The surface this nanobody covered on its target, a DUF2267 domain-containing protein from Actinomycetes, was mostly helical and ran out into a loop near the N-terminus. It combined hydrophobic side chains with several arginines and acidic residues. All structures and binding outcomes here were computational predictions, not experimental measurements.

Target sequence: MAFTGVDHLDHSIDTTNRWLDDLAKELGTEERREAYRALRGWLHTLRDRLTVQTGAHFAAQLPEIFRGVYYDGWSPSSVPMKYNREQYLDAFCDSSSIRGPAAAPALASVTRCMRRHLGRGALDHAFDQLPKDVRSLLDPGDRDAVSDTGNEAW

Starting nanobody: QVQLQESGGGLVQPGGSLRLSCAASGSSSGFVLMGWYRQDPGKGRELVALIESAHVAEYAGSVKGRFTISRDNAKNTVYLEMSSLKPEDTAVYYCNALGLDDDDHFTSFWGQGTQVTVSS

Folding the sequences together gives this model.
Amino acid sequence: MAFTGVDHLDHSIDTTNRWLDDLAKELGTEERREAYRALRGWLHTLRDRLTVQTGAHFAAQLPEIFRGVYYDGWSPSSVPMKYNREQYLDAFCDSSSIRGPAAAPALASVTRCMRRHLGRGALDHAFDQLPKDVRSLLDPGDRDAVSDTGNEAW
Amino acid sequence: QVQLQESGGGLVQPGGSLRLSCAASGSSSGFVLMGWYRQDPGKGRELVALIESAHVAEYAGSVKGRFTISRDNAKNTVYLEMSSLKPEDTAVYYCNALGLDDDDHFTSFWGQGTQVTVSS
């Protein structure tokens, strides 16, 4: 008896819902819809910044449902959108409905959640294609990069 | 409430064609995946075809080249064009749509099923 198609779908659904629960916790929200909007905005903004080839490689690592979200509304003839840092934030805000000073922290929160579930190295190929200031926005993992000897000189 | 309404099933001779339709309603966020599954009596459901909102389709090997899935995102409707039908294709065909429920969990929504019978 072959239930493999249905069993695969059930596994994908369960995985996706666990990721959303984890993301809601990371964002400090009880509103699951807010977590979904943040995730969707993160995926769409990254998708639109990547070339078709790099984007396809990245999307292949996503759970099936998030790959569907990634490609929703995608226009391959329009990518890559060559966002600078501020344009990237604006695109994310528009897509996620997150506004103001919450936007950059939300991007960082989604990145941390994605690394936790995909594995640490899974995002590196896609992120290597980004301008440094956009990458720092998504992955401020270098927050300890501020030197202890920092320029406190007189 | 999400509701799926299927149509297009029936009796057809081997080598014949049918077109199934399934209209989904009741979701404010749309559906990221839509598809068709089928089930023989006393057996489990098996995947026939899936289609993403970007129109990327996936097919079971047994129907590849004979069936075509398509979707109309504006109408939240998925179609299955079945050609070169064989007696082995006889089954109840179920529409599936995957999207967010009222608690914003991803879940599958299923139609009631439509019978396809391929027989001389």
């Amino acid at each position: 008896m072959a239930f493999t198609g249905v069993d695969h779908l059930d596994h994908s659904i369960d995985t996706t819902n666990r990721w959303l629960d984890d993301l809601a916790k990371e964002l400090g929200t009880e509103e699951r819809r807010e977590a979904y909007r943040a995730l969707r905005g993160w995926l769409h903004t990254l998708r639109d910044r990547l070339t078709v080839q790099t984007g396809a490689h990245f999307a292949a690592q996503l759970p099936e449902i998030f790959r569907g979200v990634y490609y929703d509304g995608w226009s391959p003839s329009s990518v890559p959108m060559k966002y600078n840092r501020e344009q990237y934030l604006d695109a994310f805000c528009d897509s996620s409905s997150i506004r103001g000073p919450a936007a950059a922290p939300a991007l960082a929160s989604v990145t941390r959640c994605m690394r936790r579930h995909l594995g640490r190295g899974a995002l590196d190929h896609a992120f290597d294609q980004l301008p440094k200031d956009v990458r720092s926005l998504l992955d401020p993992g270098d927050r300890d990069a501020v030197s202890d000897t920092g320029n406190e000189a007189w | 409430q999400v509701q799926l309404q299927e149509s297009g099933g029936g009796l057809v001779q081997p080598g014949g064609s049918l077109r199934l339709s399934c209209a989904a309603s009741g979701s404010s966020s749309g559906f990221v995946l839509m598809g068709w599954y089928r089930q023989d009596p006393g057996k489990g459901r098996e995947l026939v075809a899936l289609i993403e909102s970007a129109h990327v389709a996936e097919y079971a090997g047994s129907v590849k080249g004979r069936f075509t899935i398509s979707r109309d995102n504006a109408k939240n409707t998925v179609y299955l064009e079945m050609s070169s039908l064989k007696p082995e294709d006889t089954a109840v065909y179920y529409c599936n749509a995957l999207g967010l429920d009222d608690d914003d969990h991803f879940t599958s929504f299923w139609g009631q099923g439509t019978q396809v019978t391929v027989s001389s």

Numbering runs sequentially along each chain and follows no antibody scheme. Each design was made from, and compared with, the best one so far, called the parent.

## Design 1: N96→K

N96→K, at the base of CDR3, was expected to hurt. The asparagine had only grazed target L9, and with lysine the nanobody could not be placed reliably. A longer, charged side chain may have been awkward beside that leucine, though there were no dependable contacts to confirm it.

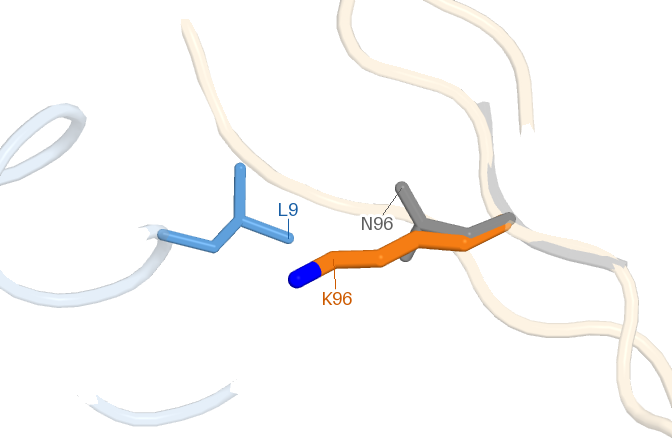
N96→K laid onto the parent's pose near target L9, with the old side chain gray, the new one orange and the target blue. The close-ups each come from a single predicted structure, whose polar contacts are dashed; some don't hold up in repeat predictions, and the text doesn't count them.

## Design 2: L33→N

The CDR1 change L33→N was predicted to be tolerated, scoring about level with the parent. Both side chains merely brushed target E64, suggesting that neither contributed much. Elsewhere, binder W110 gained contact with target L9, while binder D104 lost its backbone hydrogen bond to target R32. The change was not kept.

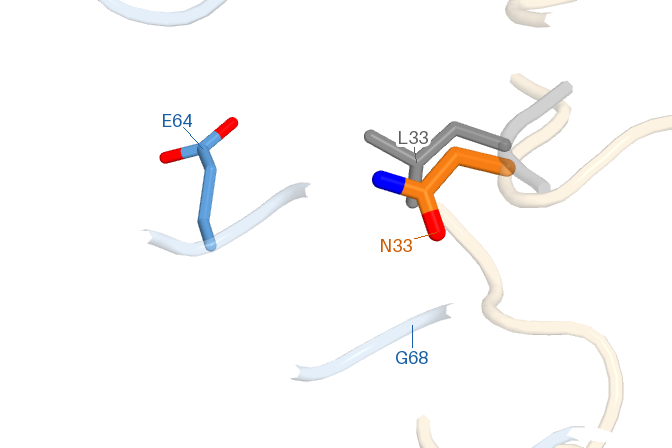
L33→N beside target E64 and G68.

## Design 3: F106→Q

With F106→Q in CDR3, the design scored below the parent. The phenylalanine had nestled among target T16, L20, Y36 and I65, with its backbone hydrogen-bonded to target N17. The glutamine variant had no reliable binding arrangement. A flexible polar amide was probably a poor substitute for an aromatic ring in this largely hydrophobic patch, and F106 stayed.

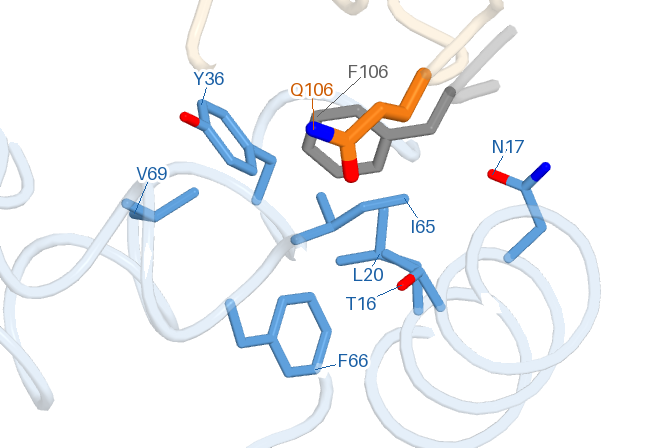
F106→Q laid onto the parent's pose, among target residues including T16, L20, Y36 and I65.

## Design 4: D104→E

After D104→E in CDR3, the modelled interface improved greatly. Aspartate had lain against target R32 and R33, hydrogen-bonding with both and forming a salt bridge to R33. Glutamate, one methylene longer, kept the packing and salt bridge without those hydrogen bonds.

The nanobody also shifted, bringing its Y37, L50 and T107 against target T4, L9 and F3, respectively, while binder S53 lost a hydrogen bond to target D72. The extra reach may have let it settle onto the target's N-terminal region. This design became the parent.

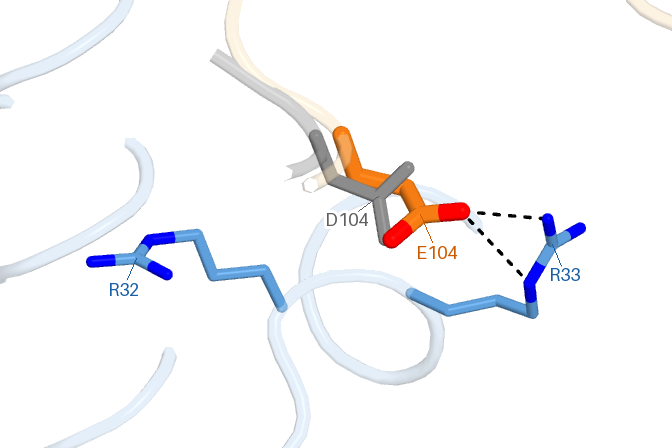
D104→E with target R32 and R33.

## Design 5: S108→A

S108→A, further along CDR3, was predicted to be very damaging. Serine had rested against target F3 and hydrogen-bonded to its backbone, whereas the alanine variant gave no trustworthy placement. Since alanine lacks only the hydroxyl, that hydrogen bond was probably an important anchor. The serine was retained.

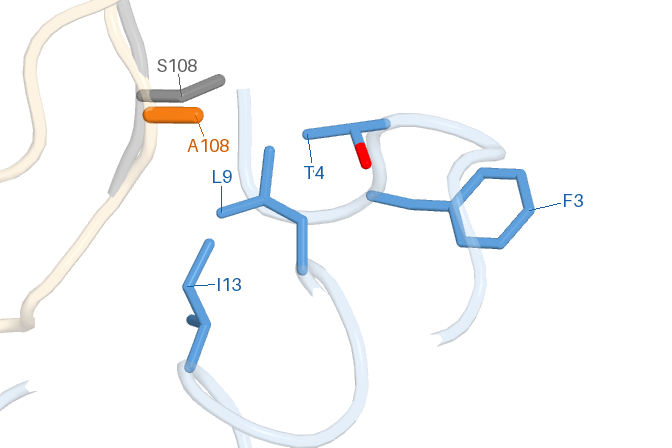
S108→A near target F3, T4, L9 and I13.

## Design 6: E104→M

E104→M was expected to help a great deal. Methionine gave up the salt bridge to target R33 but still lay along R32 and R33, and it also reached target Y36. Its backbone hydrogen-bonded to target R32, although binder H105 lost its own bond to that arginine.

Arginines have hydrocarbon stems as well as charged tips. A long nonpolar side chain touching those stems and the tyrosine ring apparently offered more than the charge pair had. M104 was carried forward.

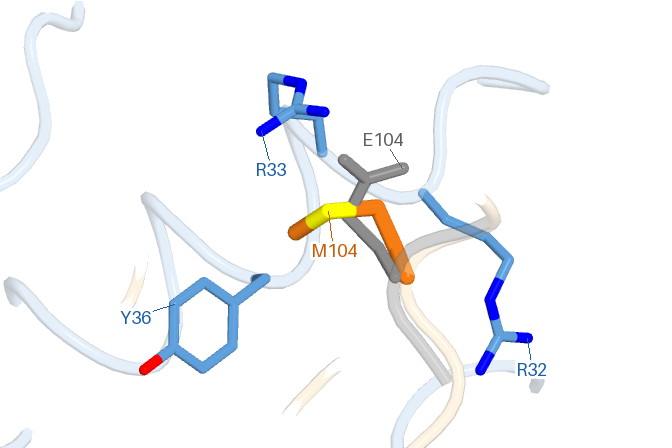
E104→M with target R32, R33 and Y36.

## Design 7: V32→S

With V32→S in CDR1, the modelled interface deteriorated sharply. Valine had sat against target I65 and G68, where glycine's lack of a side chain allows a close approach to the helix. Serine left the nanobody's position uncertain, plausibly because it was too small and polar to cover that spot. The parent was unchanged.

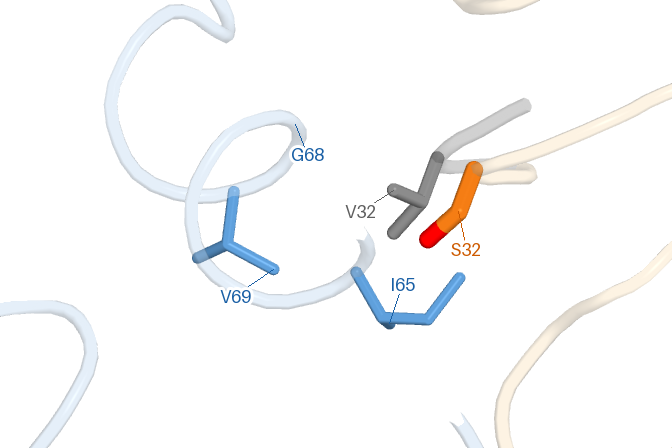
V32→S beside target I65, G68 and V69.

## Design 8: S28→D

The design carrying S28→D in CDR1 scored about the same as the parent. Serine had made only glancing contact with target R33, and aspartate did no more. An opposite charge near the arginine produced no salt bridge, perhaps because the position was too peripheral. The change was not adopted.

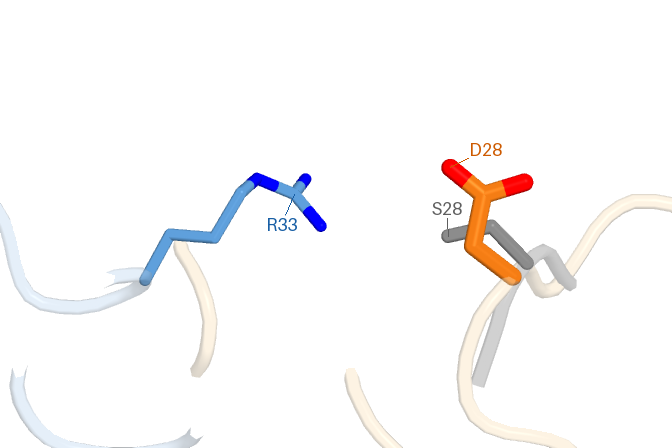
S28→D near target R33.

## Design 9: L50→F

L50→F in CDR2 was expected to hurt badly. Phenylalanine touched target L9, as leucine had, but binder T107 and S108 both lost their packing against target F3. The bulkier ring may have disturbed the fit of the target's N-terminal loop without finding a new partner. Leucine stayed.

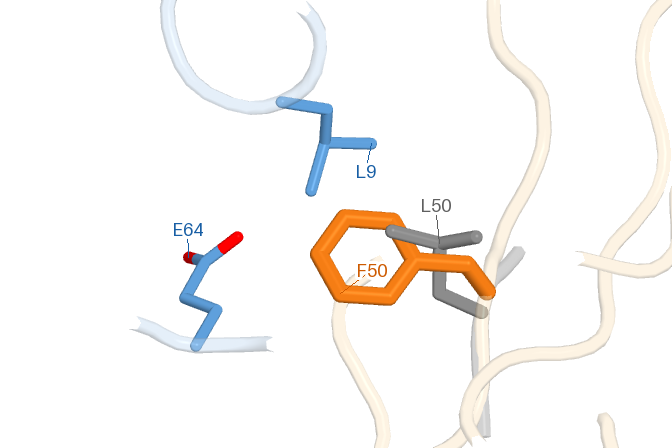
L50→F with target L9 and E64.

## Design 10: T107→V

T107→V in CDR3 scored far below the parent and was dropped. The two side chains are similar in shape, with a methyl replacing the hydroxyl, yet valine contacted target A2 instead of F3. Binder S108 lost its hydrogen bond to the F3 backbone.

Further away, binder L33 gained contact with target E64, and binder E52 came close to that same acid. The lost bond and the repulsion between like charges could both have contributed.

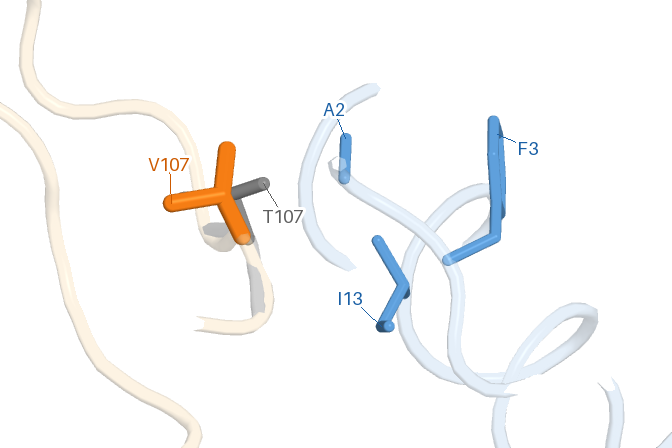
T107→V near target A2, F3 and I13.

## Design 11: S108→W

S108→W was predicted to be severely damaging. Tryptophan lay against target L9 and I13 in place of serine's contact and hydrogen bond with target F3. Binder L50 and T107 lost their packing on target L9 and F3, respectively, and binder M104 lost its backbone bond to target R32.

Binder H105 regained a hydrogen bond to that arginine, while binder E52 approached the like-charged target E64. The new hydrophobic contacts seemingly could not repay the disruption, and the parent stood.

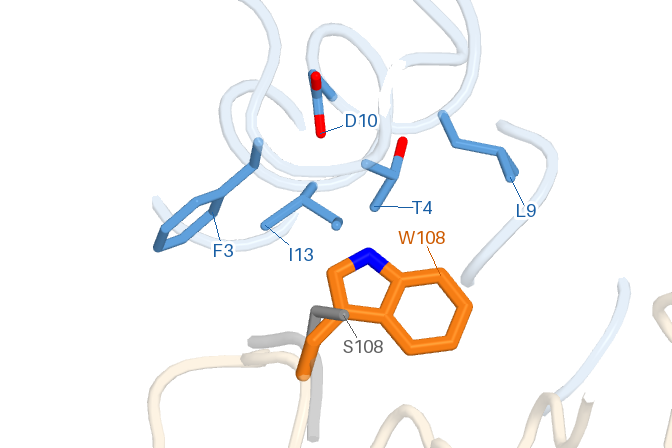
S108→W among target F3, T4, L9, D10 and I13.

## Design 12: L100→R and H105→T

When L100→R and H105→T were made together in CDR3, the modelled interface deteriorated greatly. The leucine had touched target Y36, and the histidine target N17 and R32. The variant could not be positioned with confidence. Added positive charge near the target's arginines and loss of the histidine ring were both plausible causes, but their effects could not be separated. Neither change was kept.

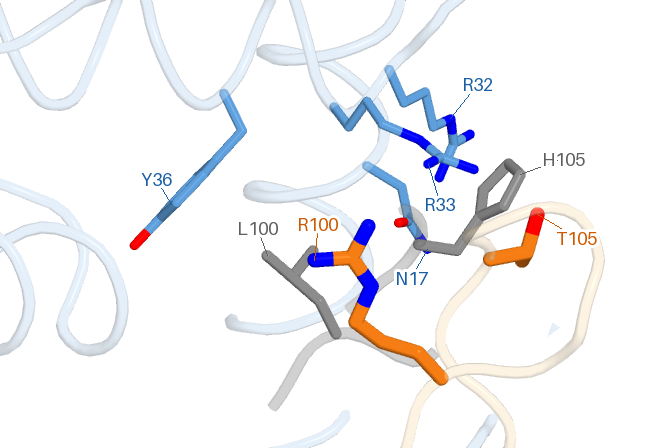
L100→R and H105→T with target N17, R32, R33 and Y36.

## Design 13: L98→V and H105→Y

Together, L98→V and H105→Y in CDR3 were predicted to be advantageous. Valine kept leucine's contact with target I13 but no longer reached I65. Tyrosine lay against target N17 and R32, just as histidine had.

The contacts did not explain the gain. A larger ring might have covered the arginine better, or the smaller valine might have eased crowding, but neither change was tried alone. Both passed into the new parent.

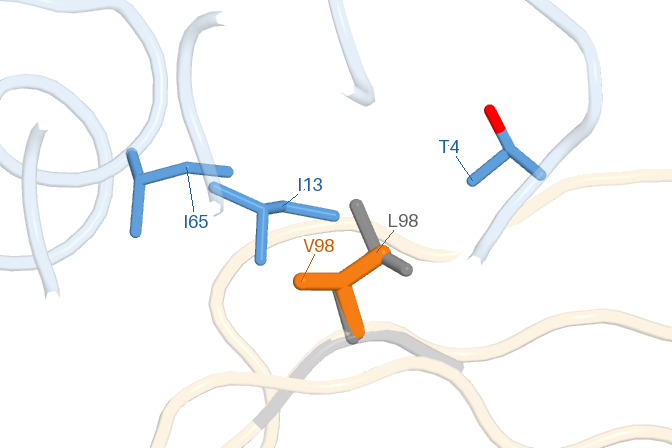
L98→V near target T4, I13 and I65.

## Design 14: S108→D

With S108→D, the design scored far below the parent. Aspartate lost serine's hold on target F3 and sat against the hydrophobic target L9 and I13, close to the negative target D10. That was probably an unfavorable setting for a carboxylate.

The nanobody shifted, so that its R45 and W110 met target V6 and its V98 met target I65. However, binder L50, F106 and T107 lost contact with target L9, L20 and F3, respectively. S108 was again retained.

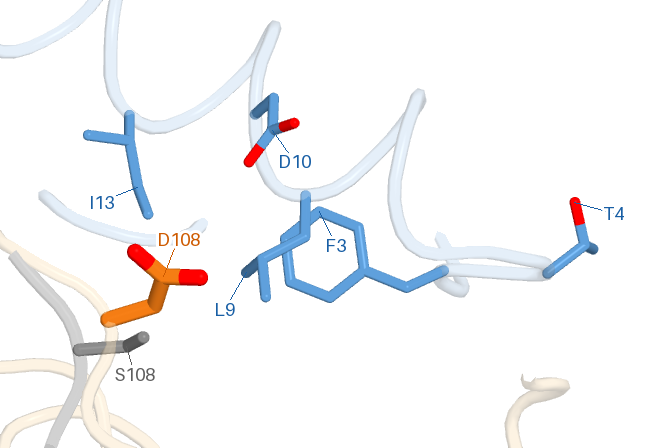
S108→D among target F3, T4, L9, D10 and I13.

## Design 15: S53→E and A54→Y

The CDR2 pair S53→E and A54→Y was expected to hurt. Serine had hydrogen-bonded to the backbone of target G68, whereas glutamate pressed against target D72, bringing two negative charges together. Tyrosine contacted target Y71, as alanine already had. Trading a hydrogen bond for repulsion was a reasonable explanation, although the tyrosine's bulk could also have mattered. Both changes were discarded.

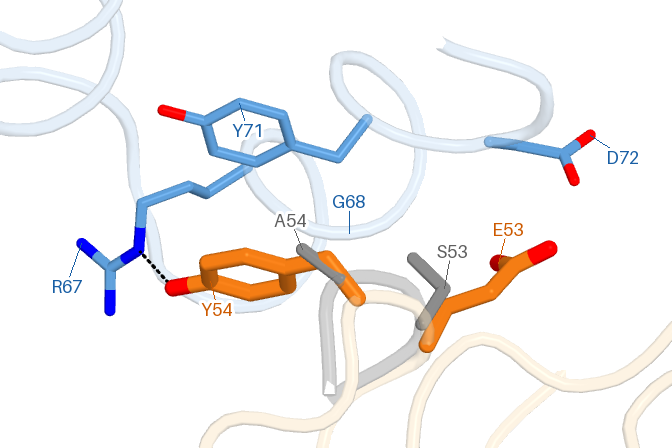
S53→E and A54→Y with target R67, G68, Y71 and D72.

## The final design and what the target wants

Design 13 was the best overall and scored far above the starting nanobody, with a confidently predicted interface. It carried L98→V, D104→M (by way of glutamate) and H105→Y.

Final sequence: QVQLQESGGGLVQPGGSLRLSCAASGSSSGFVLMGWYRQDPGKGRELVALIESAHVAEYAGSVKGRFTISRDNAKNTVYLEMSSLKPEDTAVYYCNAVGLDDDMYFTSFWGQGTQVTVSS

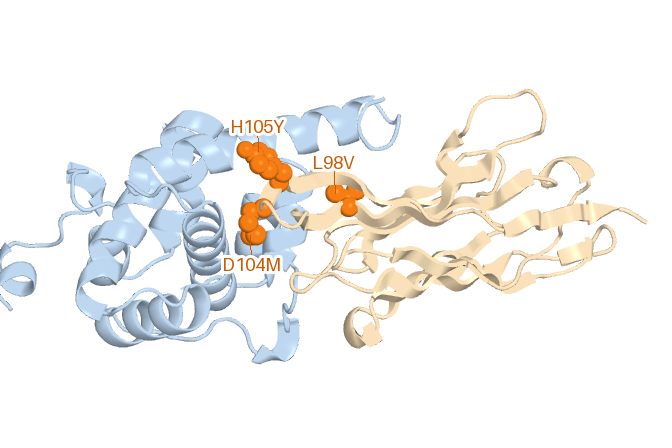
The whole final complex, with the target pale blue, the binder pale orange and the side chains that differ from the start as orange spheres.

The predictions favored a CDR3 that covered the target's helices with nonpolar and aromatic side chains. Binder F106 filled the patch formed by target T16, L20, Y36, I65, F66 and V69. At binder position 104, reach and packing along target R32, R33 and Y36 appeared to matter more than negative charge. Binder V98 and Y105 were favored as a pair, alongside the retained L100.

At the target's N-terminal loop, the models preferred small hydroxyl-bearing residues: binder T107 against target F3, and binder S108 hydrogen-bonded to its backbone. Outside CDR3, they favored modest aliphatic side chains, with binder V32 over target I65 and G68, and binder L50 against target L9. The best model also retained binder E52's salt bridge to target R67 and binder S53's hydrogen bond to target G68.

The predictions argued against polar replacements at binder positions 32 and 106, extra bulk at 50 and, more tentatively, acids placed beside target D10 or D72. Most consistently, they disfavored changes that loosened the hold on target F3, even when new hydrophobic contacts appeared in exchange.